Researcher: The target is an antibiotic biosynthesis monooxygenase from Agromyces: MSAPIVFISHFRVKDLAAYERMAPEAVRRLQAEKPQTAAFLHYLDREESRLTIIHLFADADALDRHLEGAETRGEQAGQVMEREAWEIYGPASDQAQTTMRRQAESAGVPLTAHAEYIAGFVRLA

The starting nanobody, numbered sequentially along its chain: DVQLQESGGGLVQAGGSLRLSCAASGSIGSLNKMGWWRQAPGKEREFVARIYRDGSTLLADSVKGRFTISIDSAENTLALQMNRLKPEDTAVYYCFARNSKPYWGQGTQVTVSS

Modelled complex:
């Protein structure tokens, strides 16, 4: 079994109401367009105006597929939120690592990487 | 377009202090995010600190408690105060800013001798 990959994006939300109006459609589109993205979970902290998005991928190929079109999605997200930090867990492909580092530099956000998977499971009803 | 110029780099003994400055060609208030990155020989460029227009800051864990980032609106500059410097802080330091697109300075060398 391939090591799963977790990608966590942290954002400062500039306009909470606008985010809340856009988020359901953005989630539905991603669910339809990215069948290999195993989880795409939005968690909002209203008091701090911060959003955490947690992504789960079964393997590096699923992450590579997810990254297709990410620049356009990032431009759209930038209208309502500001990227703050990225975390990635697991063995992303060399191409994904290069892409994510380049994008993190362009956005001015730290990227923290933890490549070694030890053990785990995912179970949803 | 925005141009960024760093200054204040140099040679300093371990435990010493330096203050880096970054001057912007336009009003610094037109930039949403400003910060500092650094690159040591043979290493990838790494995040050091950033500040938002509203004054909110973030520092890398490796410099937290030692470095302070600030904006001086009167001087139209971004500053990085670096205290208790270590040899591991030796790097070229780059000013970074963005609005709709990113801007980078040319870099200033900081060398910390033991």
């Amino acid at each position: 079994m391939s090591a799963p990959i977790v990608f966590i994006s942290h954002f400062r939300v500039k306009d909470l109401a606008a985010y809340e109006r856009m988020a359901p459609e953005a989630v539905r589109r991603l669910q339809a367009e990215k069948p290999q993205t195993a989880a795409f979970l939005h968690y909002l902290d209203r008091e701090e105006s911060r959003l955490t998005i947690i992504h789960l991928f079964a393997d590096a190929d699923a992450l590579d597929r997810h990254l297709e079109g990410a620049e356009t999605r990032g431009e759209q997200a930038g209208q309502v939120m500001e990227r703050e930090a990225w975390e990635i867990y697991g063995p992303a492909s060399d191409q994904a690592q290069t892409t994510m580092r380049r994008q993190a530099e362009s956005a001015g956000v730290p990227l923290t990487a933890h490549a070694e998977y030890i053990a785990g499971f995912v179970r949803l009803a | 377009d925005v141009q960024l110029q760093e200054s204040g780099g140099g040679l300093v003994q371990a435990g010493g202090s330096l203050r880096l400055s970054c001057a912007a060609s336009g009003s610094i208030g037109s930039l949403n995010k400003m910060g500092w990155w650094r690159q040591a020989p043979g290493k990838e460029r790494e995040f050091v600190a950033r500040i938002y227009r509203d004054g909110s800051t973030l520092l890398a864990d490796s410099v937290k408690g030692r470095f302070t980032i600030s904006i001086d609106s009167a001087e139209n500059t971004l500053a990085l105060q670096m205290n208790r410097l270590k040899p591991e802080d030796t790097a070229v330091y780059y000013c970074f800013a963005r609005n709709s697109k990113p801007y980078w300075g040319q870099g200033t060398q900081v060398t910390v001798s033991s």

All structures and binding outcomes here are computed predictions, not measurements.

The first step is R50→G in the binder's CDR2. This arginine forms a salt bridge with target E84 but lies near the target's own R50. Is the mutation beneficial, detrimental or neutral?

Modeller: Beneficial, by prediction, so it becomes the current lead. Glycine makes no steady contact, but binder S56 gains a hydrogen bond to target R12, and binder R98 settles against target S106. Relieving repulsion between the two arginines may outweigh losing the bridge.

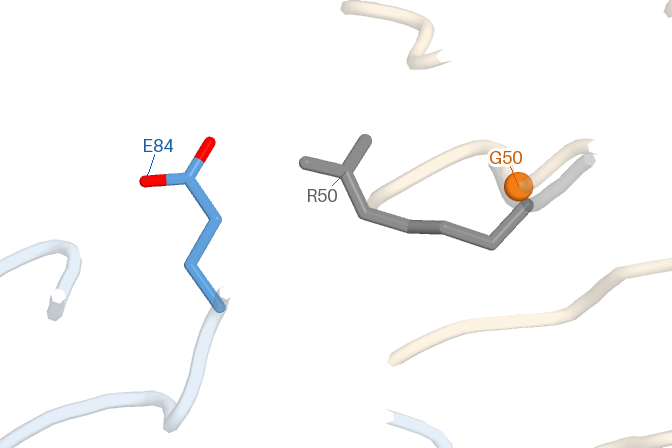
R50→G near target E84, with the old side chain gray, the new one orange and target residues blue. Here and below, any dashes link polar atoms that lie close in one sampled model; the description keeps to bonds found in a majority of the models.

Researcher: Next come N32→S in CDR1 and R53→K in CDR2. N32 only grazes target E82, and R53 has no steady partner. Does binding increase, decrease or stay unchanged?

Modeller: Predicted binding increases, and both mutations join the current lead. S32 hydrogen-bonds to target E82, K53 stays free, and binder K33 gains a hydrogen bond to the backbone of target G108. The small hydroxyl may suit E82, though the two mutations' effects can't be separated.

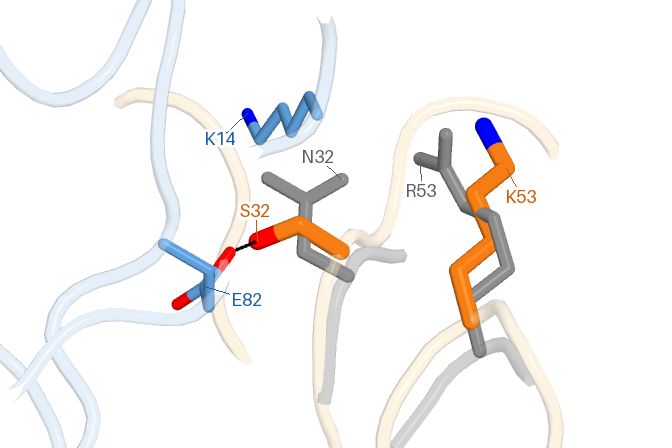
N32→S and R53→K, with target K14 and E82.

Researcher: Take S32→D with S56→D in CDR2. These serines hydrogen-bond to target E82 and R12, respectively. Does this variant outperform the current lead?

Modeller: No, it is predicted to underperform. D32 has no steady contact, and binder K33 loses its bond to target G108. D56 forms salt bridges with target R12 and R50 but sits near target E84. Either aspartate could be repelled by a neighboring glutamate.

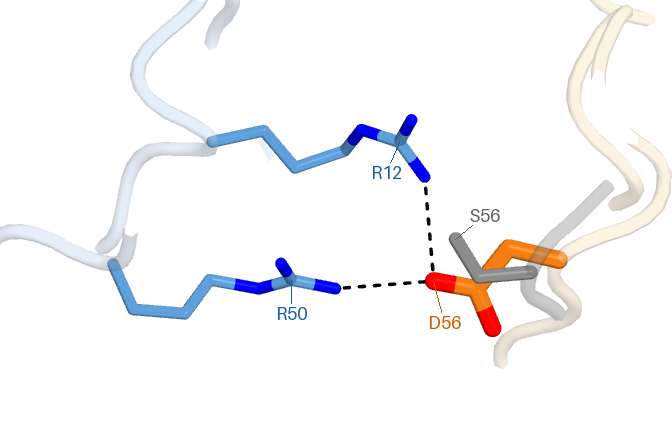
S56→D, with target R12 and R50.

Researcher: Now combine S32→D, L58→V in CDR2 and F96→I in CDR3. S32 bonds to target E82, L58 rests on target P110, and F96 on target G108. Does this enhance binding?

Modeller: No, predicted binding falls sharply, with no reliable placement of the binder. Smaller, branched side chains might cover the target's loop less well, but any of the three mutations could be responsible.

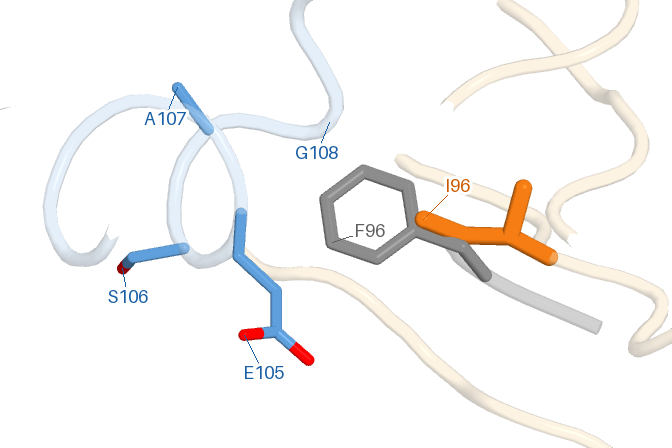
F96→I, with target E105, S106, A107 and G108.

Researcher: Consider S32→R, K33→V in CDR1 and Y52→R in CDR2. S32 bonds to target E82. K33 forms a salt bridge with that glutamate and hydrogen-bonds to the target backbone at R83, A107 and G108. Y52 lies against target R12 and E82. Stronger or weaker?

Modeller: Much weaker in the prediction, and the binder finds no convincing position. Valine cannot supply lysine's charge or side-chain hydrogen bonds, and R52 would put positive charge beside target R12. Both are plausible costs, but neither is isolated.

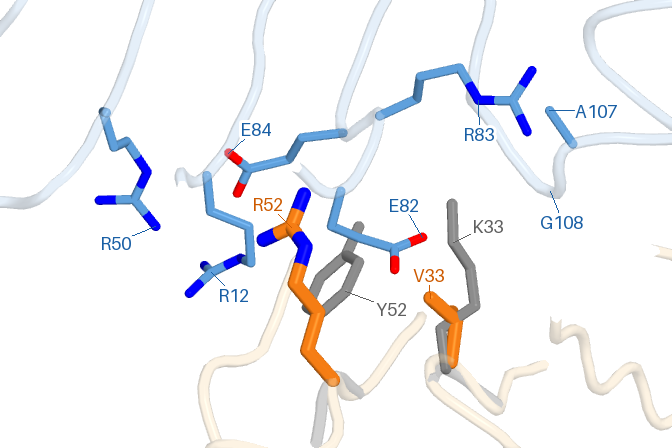
Y52→R and K33→V laid onto the earlier design's pose, with target R12, E82, R83, A107 and G108.

Researcher: How well does it bind after K53→R and S56→D? K53 has no steady contact, while S56 bonds to target R12.

Modeller: Probably less well than the current lead, the predictions say. R53 also stays free. D56 again bridges to target R12 and R50 near E84, and the bond from binder K33 to target G108 disappears. Suspicion falls on the aspartate, which this variant shares with the third step.

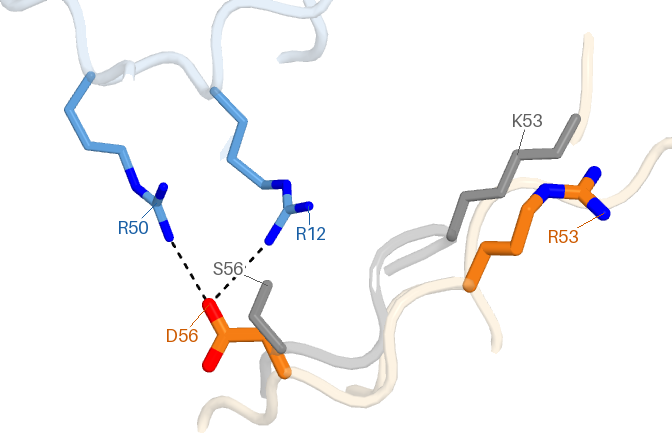
S56→D and K53→R, with target R12 and R50.

Researcher: How would you label G50→R together with N99→D in CDR3? Neither old residue touches the target consistently.

Modeller: Strongly detrimental, as modelled, with no dependable pose. Restoring arginine may revive the repulsion from target R50, although this step can't separate that from any effect of D99.

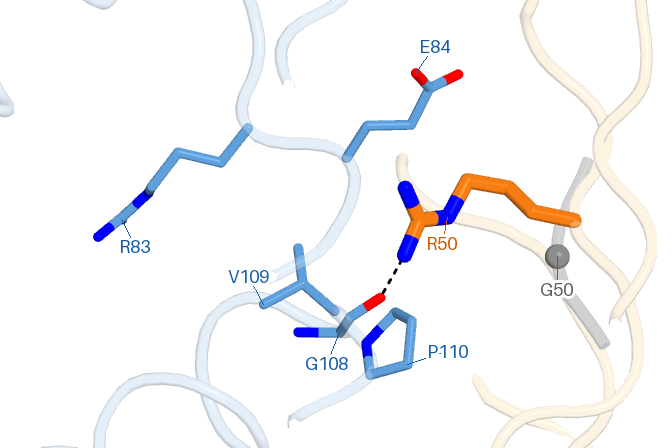
G50→R, with target R83, E84, G108, V109 and P110.

Researcher: And G50→R alone, replacing that contact-free glycine? Which way does binding move?

Modeller: Predicted binding decreases greatly, again without a settled pose. The arginine therefore suffices for a large loss in this background. Charge repulsion is plausible, but the contacts don't explain why the starting design holds a pose with the same residue.

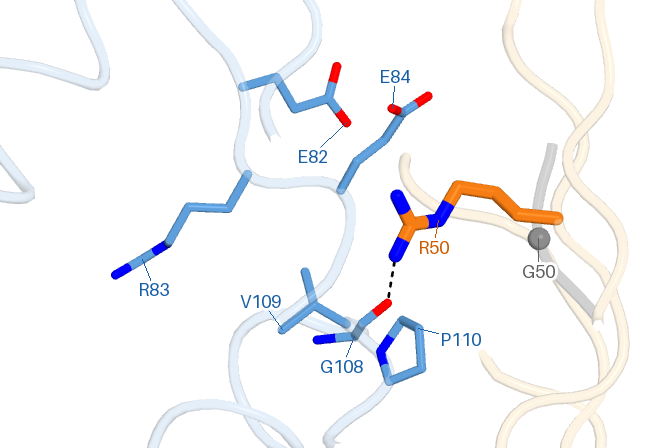
G50→R, with target E82, R83, E84, G108, V109 and P110.

Researcher: Y52→Q replaces the ring lying against target R12 and E82. Does that beat the current lead?

Modeller: No, it is predicted to fall far short. Glutamine only brushes target E82 and E84, and binder K33 loses its bond to target G108. Tyrosine's broad ring probably gives these long, charged side chains a surface that a flexible amide cannot.

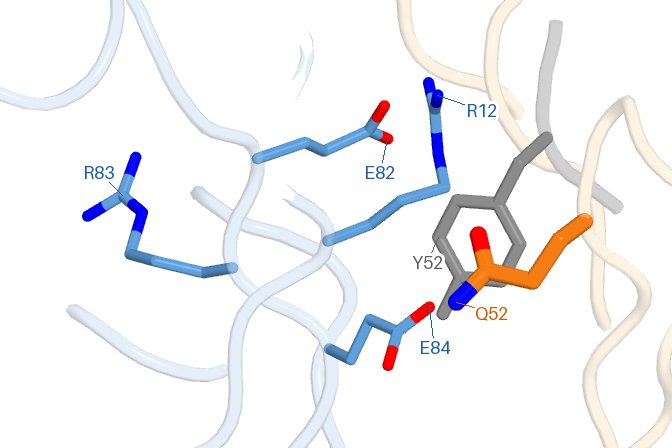
Y52→Q, with target R12, E82, R83 and E84.

Researcher: Next are K33→I, Y52→R and P102→A in CDR3. K33 holds target E82 and nearby backbone, Y52 meets target R12 and E82, and P102 rests on target S106. Is binding enhanced?

Modeller: No, modelled binding is greatly reduced, and no clear pose emerges. Isoleucine cannot reproduce lysine's polar bonds, but losing the tyrosine could be enough by itself. Proline's contribution remains unknown.

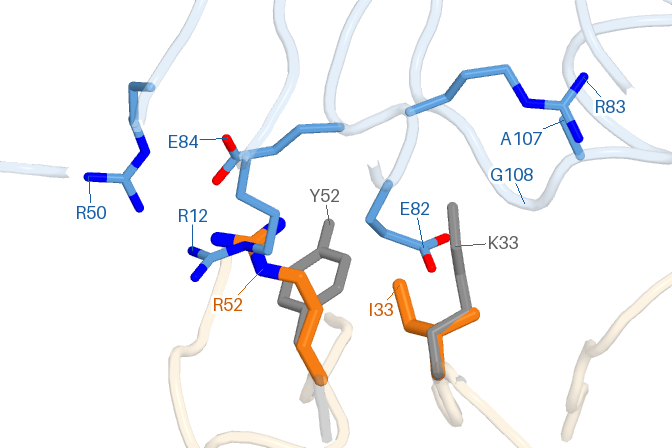
Y52→R and K33→I laid onto the earlier design's pose, with target R12, E82, R83, A107 and G108.

Researcher: Within CDR2, take D54→S and L58→M. D54 forms a salt bridge with target R12, and L58 contacts target P110. Is this a stronger binder or a weaker one?

Modeller: A far weaker one, by prediction. S54 still touches target R12 without the bridge, while M58 reaches target A85 as well as P110. Binder K33 and S56 lose their hydrogen bonds to target G108 and R12. The missing charge pair is a likely cost, though methionine may contribute.

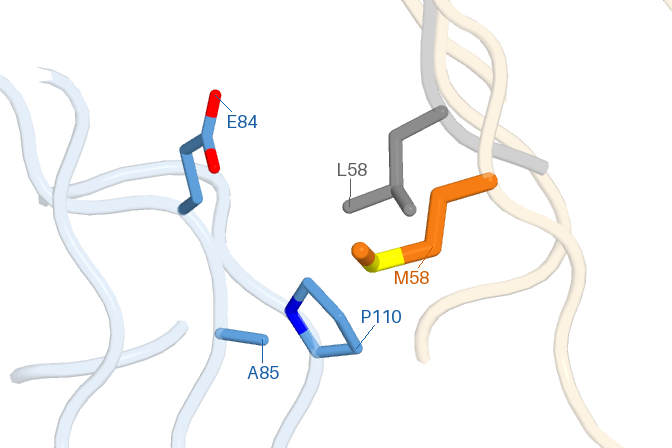
L58→M, with target E84, A85 and P110.

Researcher: How well does it bind with only S56→D, replacing the serine bonded to target R12?

Modeller: The predictions suggest less well than before. D56 bridges to target R12 and R50, but binder S32 and K33 lose their hydrogen bonds to target E82 and G108. In this background, those losses and the nearby negative charge of target E84 seem to outweigh the new bridges.

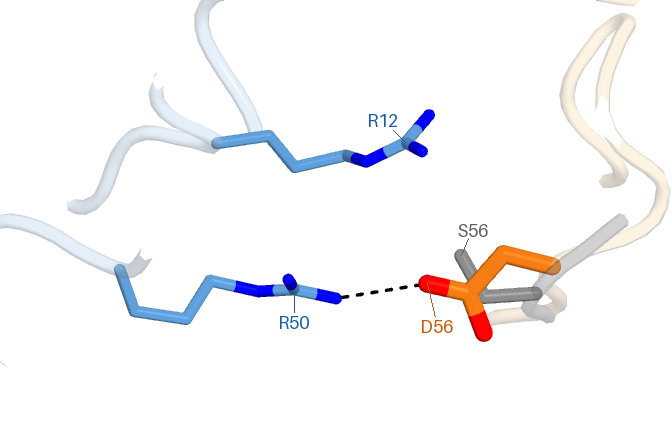
S56→D, with target R12 and R50.

Researcher: Now Y52→E with R98→E in CDR3. Y52 contacts target R12 and E82. R98 bridges to target E75, lies near R83, bonds to the S106 backbone and touches A107. Beneficial, detrimental or neutral?

Modeller: Highly detrimental in the prediction, leaving no trustworthy pose. Besides removing the ring, this would put acids near target E82 and E75, and E98 cannot donate arginine's hydrogen bond. The two mutations' shares are unclear.

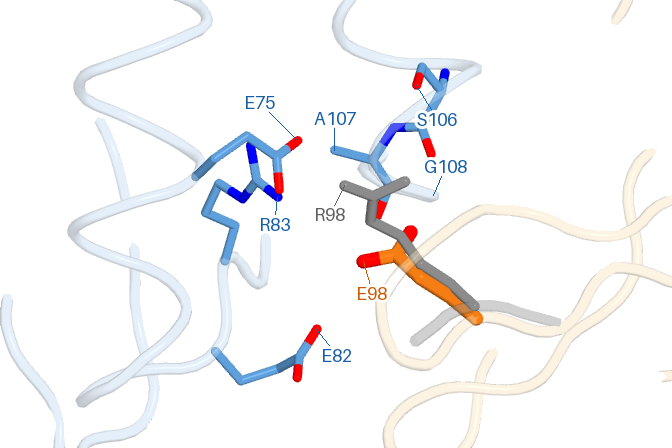
R98→E laid onto the earlier design's pose, with target E75, E82, R83, S106, A107 and G108.

Researcher: Combine G50→R, S56→D and N99→D. G50 and N99 have no steady partners, and S56 bonds to target R12. Does binding rise, fall or hold?

Modeller: Predicted binding rises, and all three enter the current lead. Binder R50 bridges to target E84, D56 bridges to target R12 and R50, and Y52 gains a hydrogen bond to target E84. D99 stays free, while binder S32 and K33 lose their bonds to target E82 and G108.

Researcher: Why, when G50→R and S56→D each lower predicted binding alone?

Modeller: Each still has a like-charged neighbor, but each now pairs with the target residue that repels the other. Together they plausibly form a balanced network. Adding D56 is the only difference from the seventh step, which supports that reading. Whether D99 helps is unresolved.

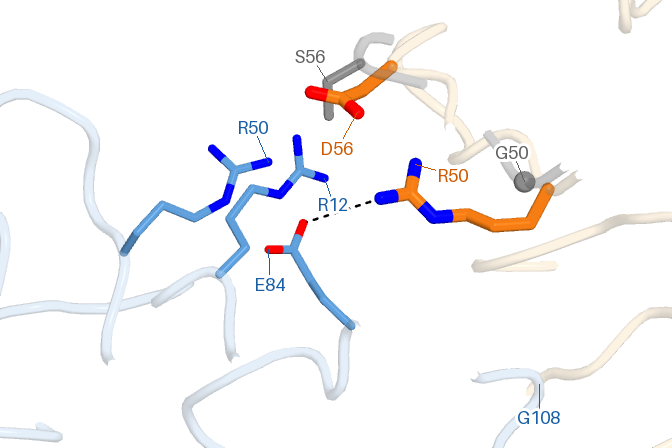
S56→D and G50→R, with target R12, R50, E84 and G108.

Researcher: Take Y52→S and P102→E. Y52 now lies against target R12, E82 and E84, hydrogen-bonding to the last, and P102 touches target S106. Does this outperform the current lead?

Modeller: No, it is predicted to do much worse, with no reliable pose. Serine keeps a hydroxyl but lacks the ring's reach and surface. That may explain the loss, though E102 could add to it.

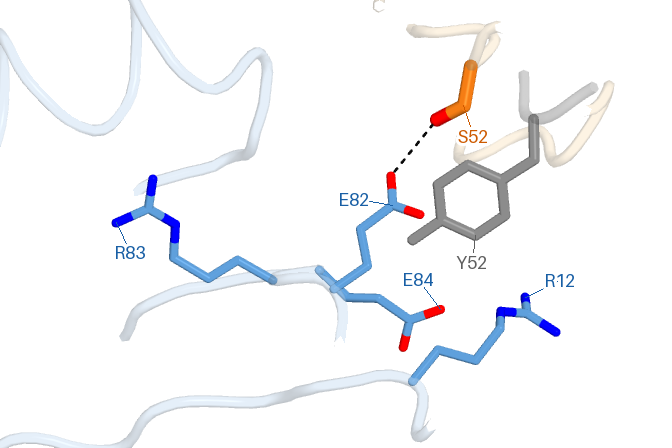
Y52→S, with target R12, E82, R83 and E84.

Researcher: Do Y52→D and P102→S, replacing those same contacts, enhance binding?

Modeller: No, computed binding drops steeply and the placement is uncertain. Aspartate would sit near target E82 and E84, but the simpler inference is the missing ring, since every replacement tried at binder position 52 accompanies a large loss. S102's effect isn't isolated.

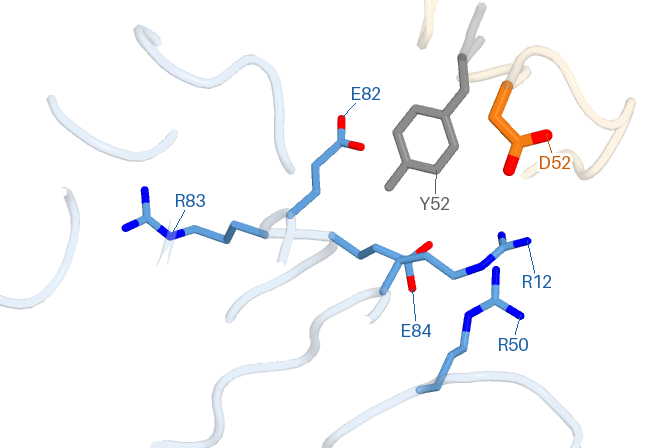
Y52→D, with target R12, R50, E82, R83 and E84.

Researcher: Consider R50→D with D54→N. Binder R50 bridges to target E84 near target R50, and D54 bridges to target R12. Stronger or weaker?

Modeller: Far weaker, as predicted, without a credible pose. Neither original salt bridge could survive, and D50 would join binder D56 near target E84. The charge network probably unravels, though neither mutation can take sole blame.

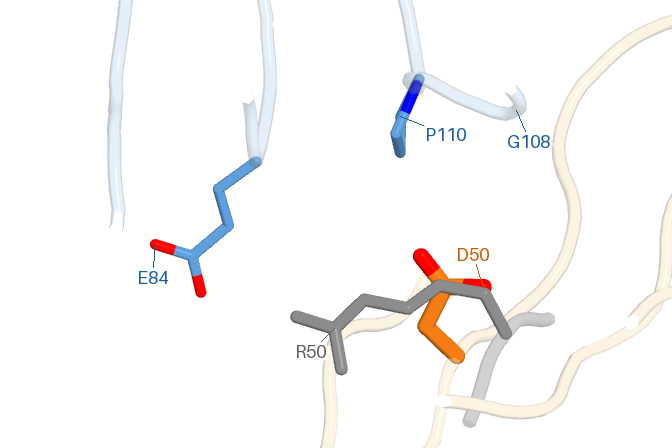
R50→D, with target E84, G108 and P110.

Researcher: Which design is best overall?

Modeller: The one from the fourteenth step: DVQLQESGGGLVQAGGSLRLSCAASGSIGSLSKMGWWRQAPGKEREFVARIYKDGDTLLADSVKGRFTISIDSAENTLALQMNRLKPEDTAVYYCFARDSKPYWGQGTQVTVSS

It carries N32→S, R53→K, S56→D and N99→D, with arginine restored at position 50. It is predicted to bind far better than the start, with a confidently modelled interface.

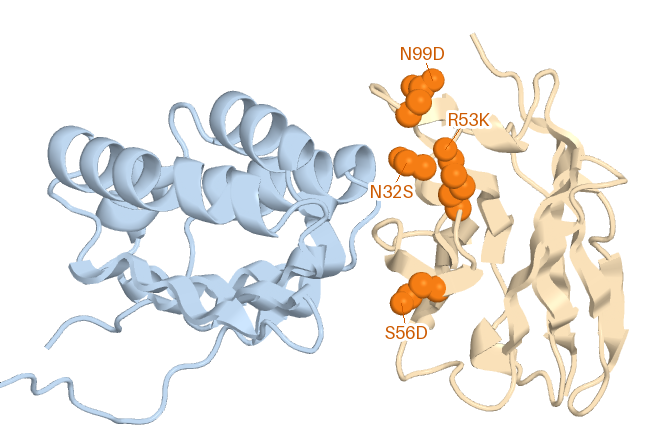
The whole final complex, target pale blue and binder pale orange, with side chains that differ from the start as orange spheres.

Researcher: What does this target want from a binder?

Modeller: Against the target's charged strands, the predictions favor tyrosine at binder position 52, an acid at 54 for target R12, and binder R50 and D56 as a pair. Without D56, glycine is preferred at 50. Lysine at 33 suits target E82 and nearby backbone oxygens, although it and D54 are only ever replaced alongside other mutations.

Against the target's helix and following loop, the modelled interface uses binder W37, F47, L58, F96, P102 and W104 for aromatic or nonpolar packing. Binder E44 pairs with target R101, and binder R98 bonds to the backbone of target S106. None of these positions is tested alone.

The predictions argue against losing the ring at 52, removing the charges at 33, 54 or 98, and adding only half of the R50 and D56 pair. They favor judging each new charge by all its neighbors, because a salt bridge alone does not ensure a gain.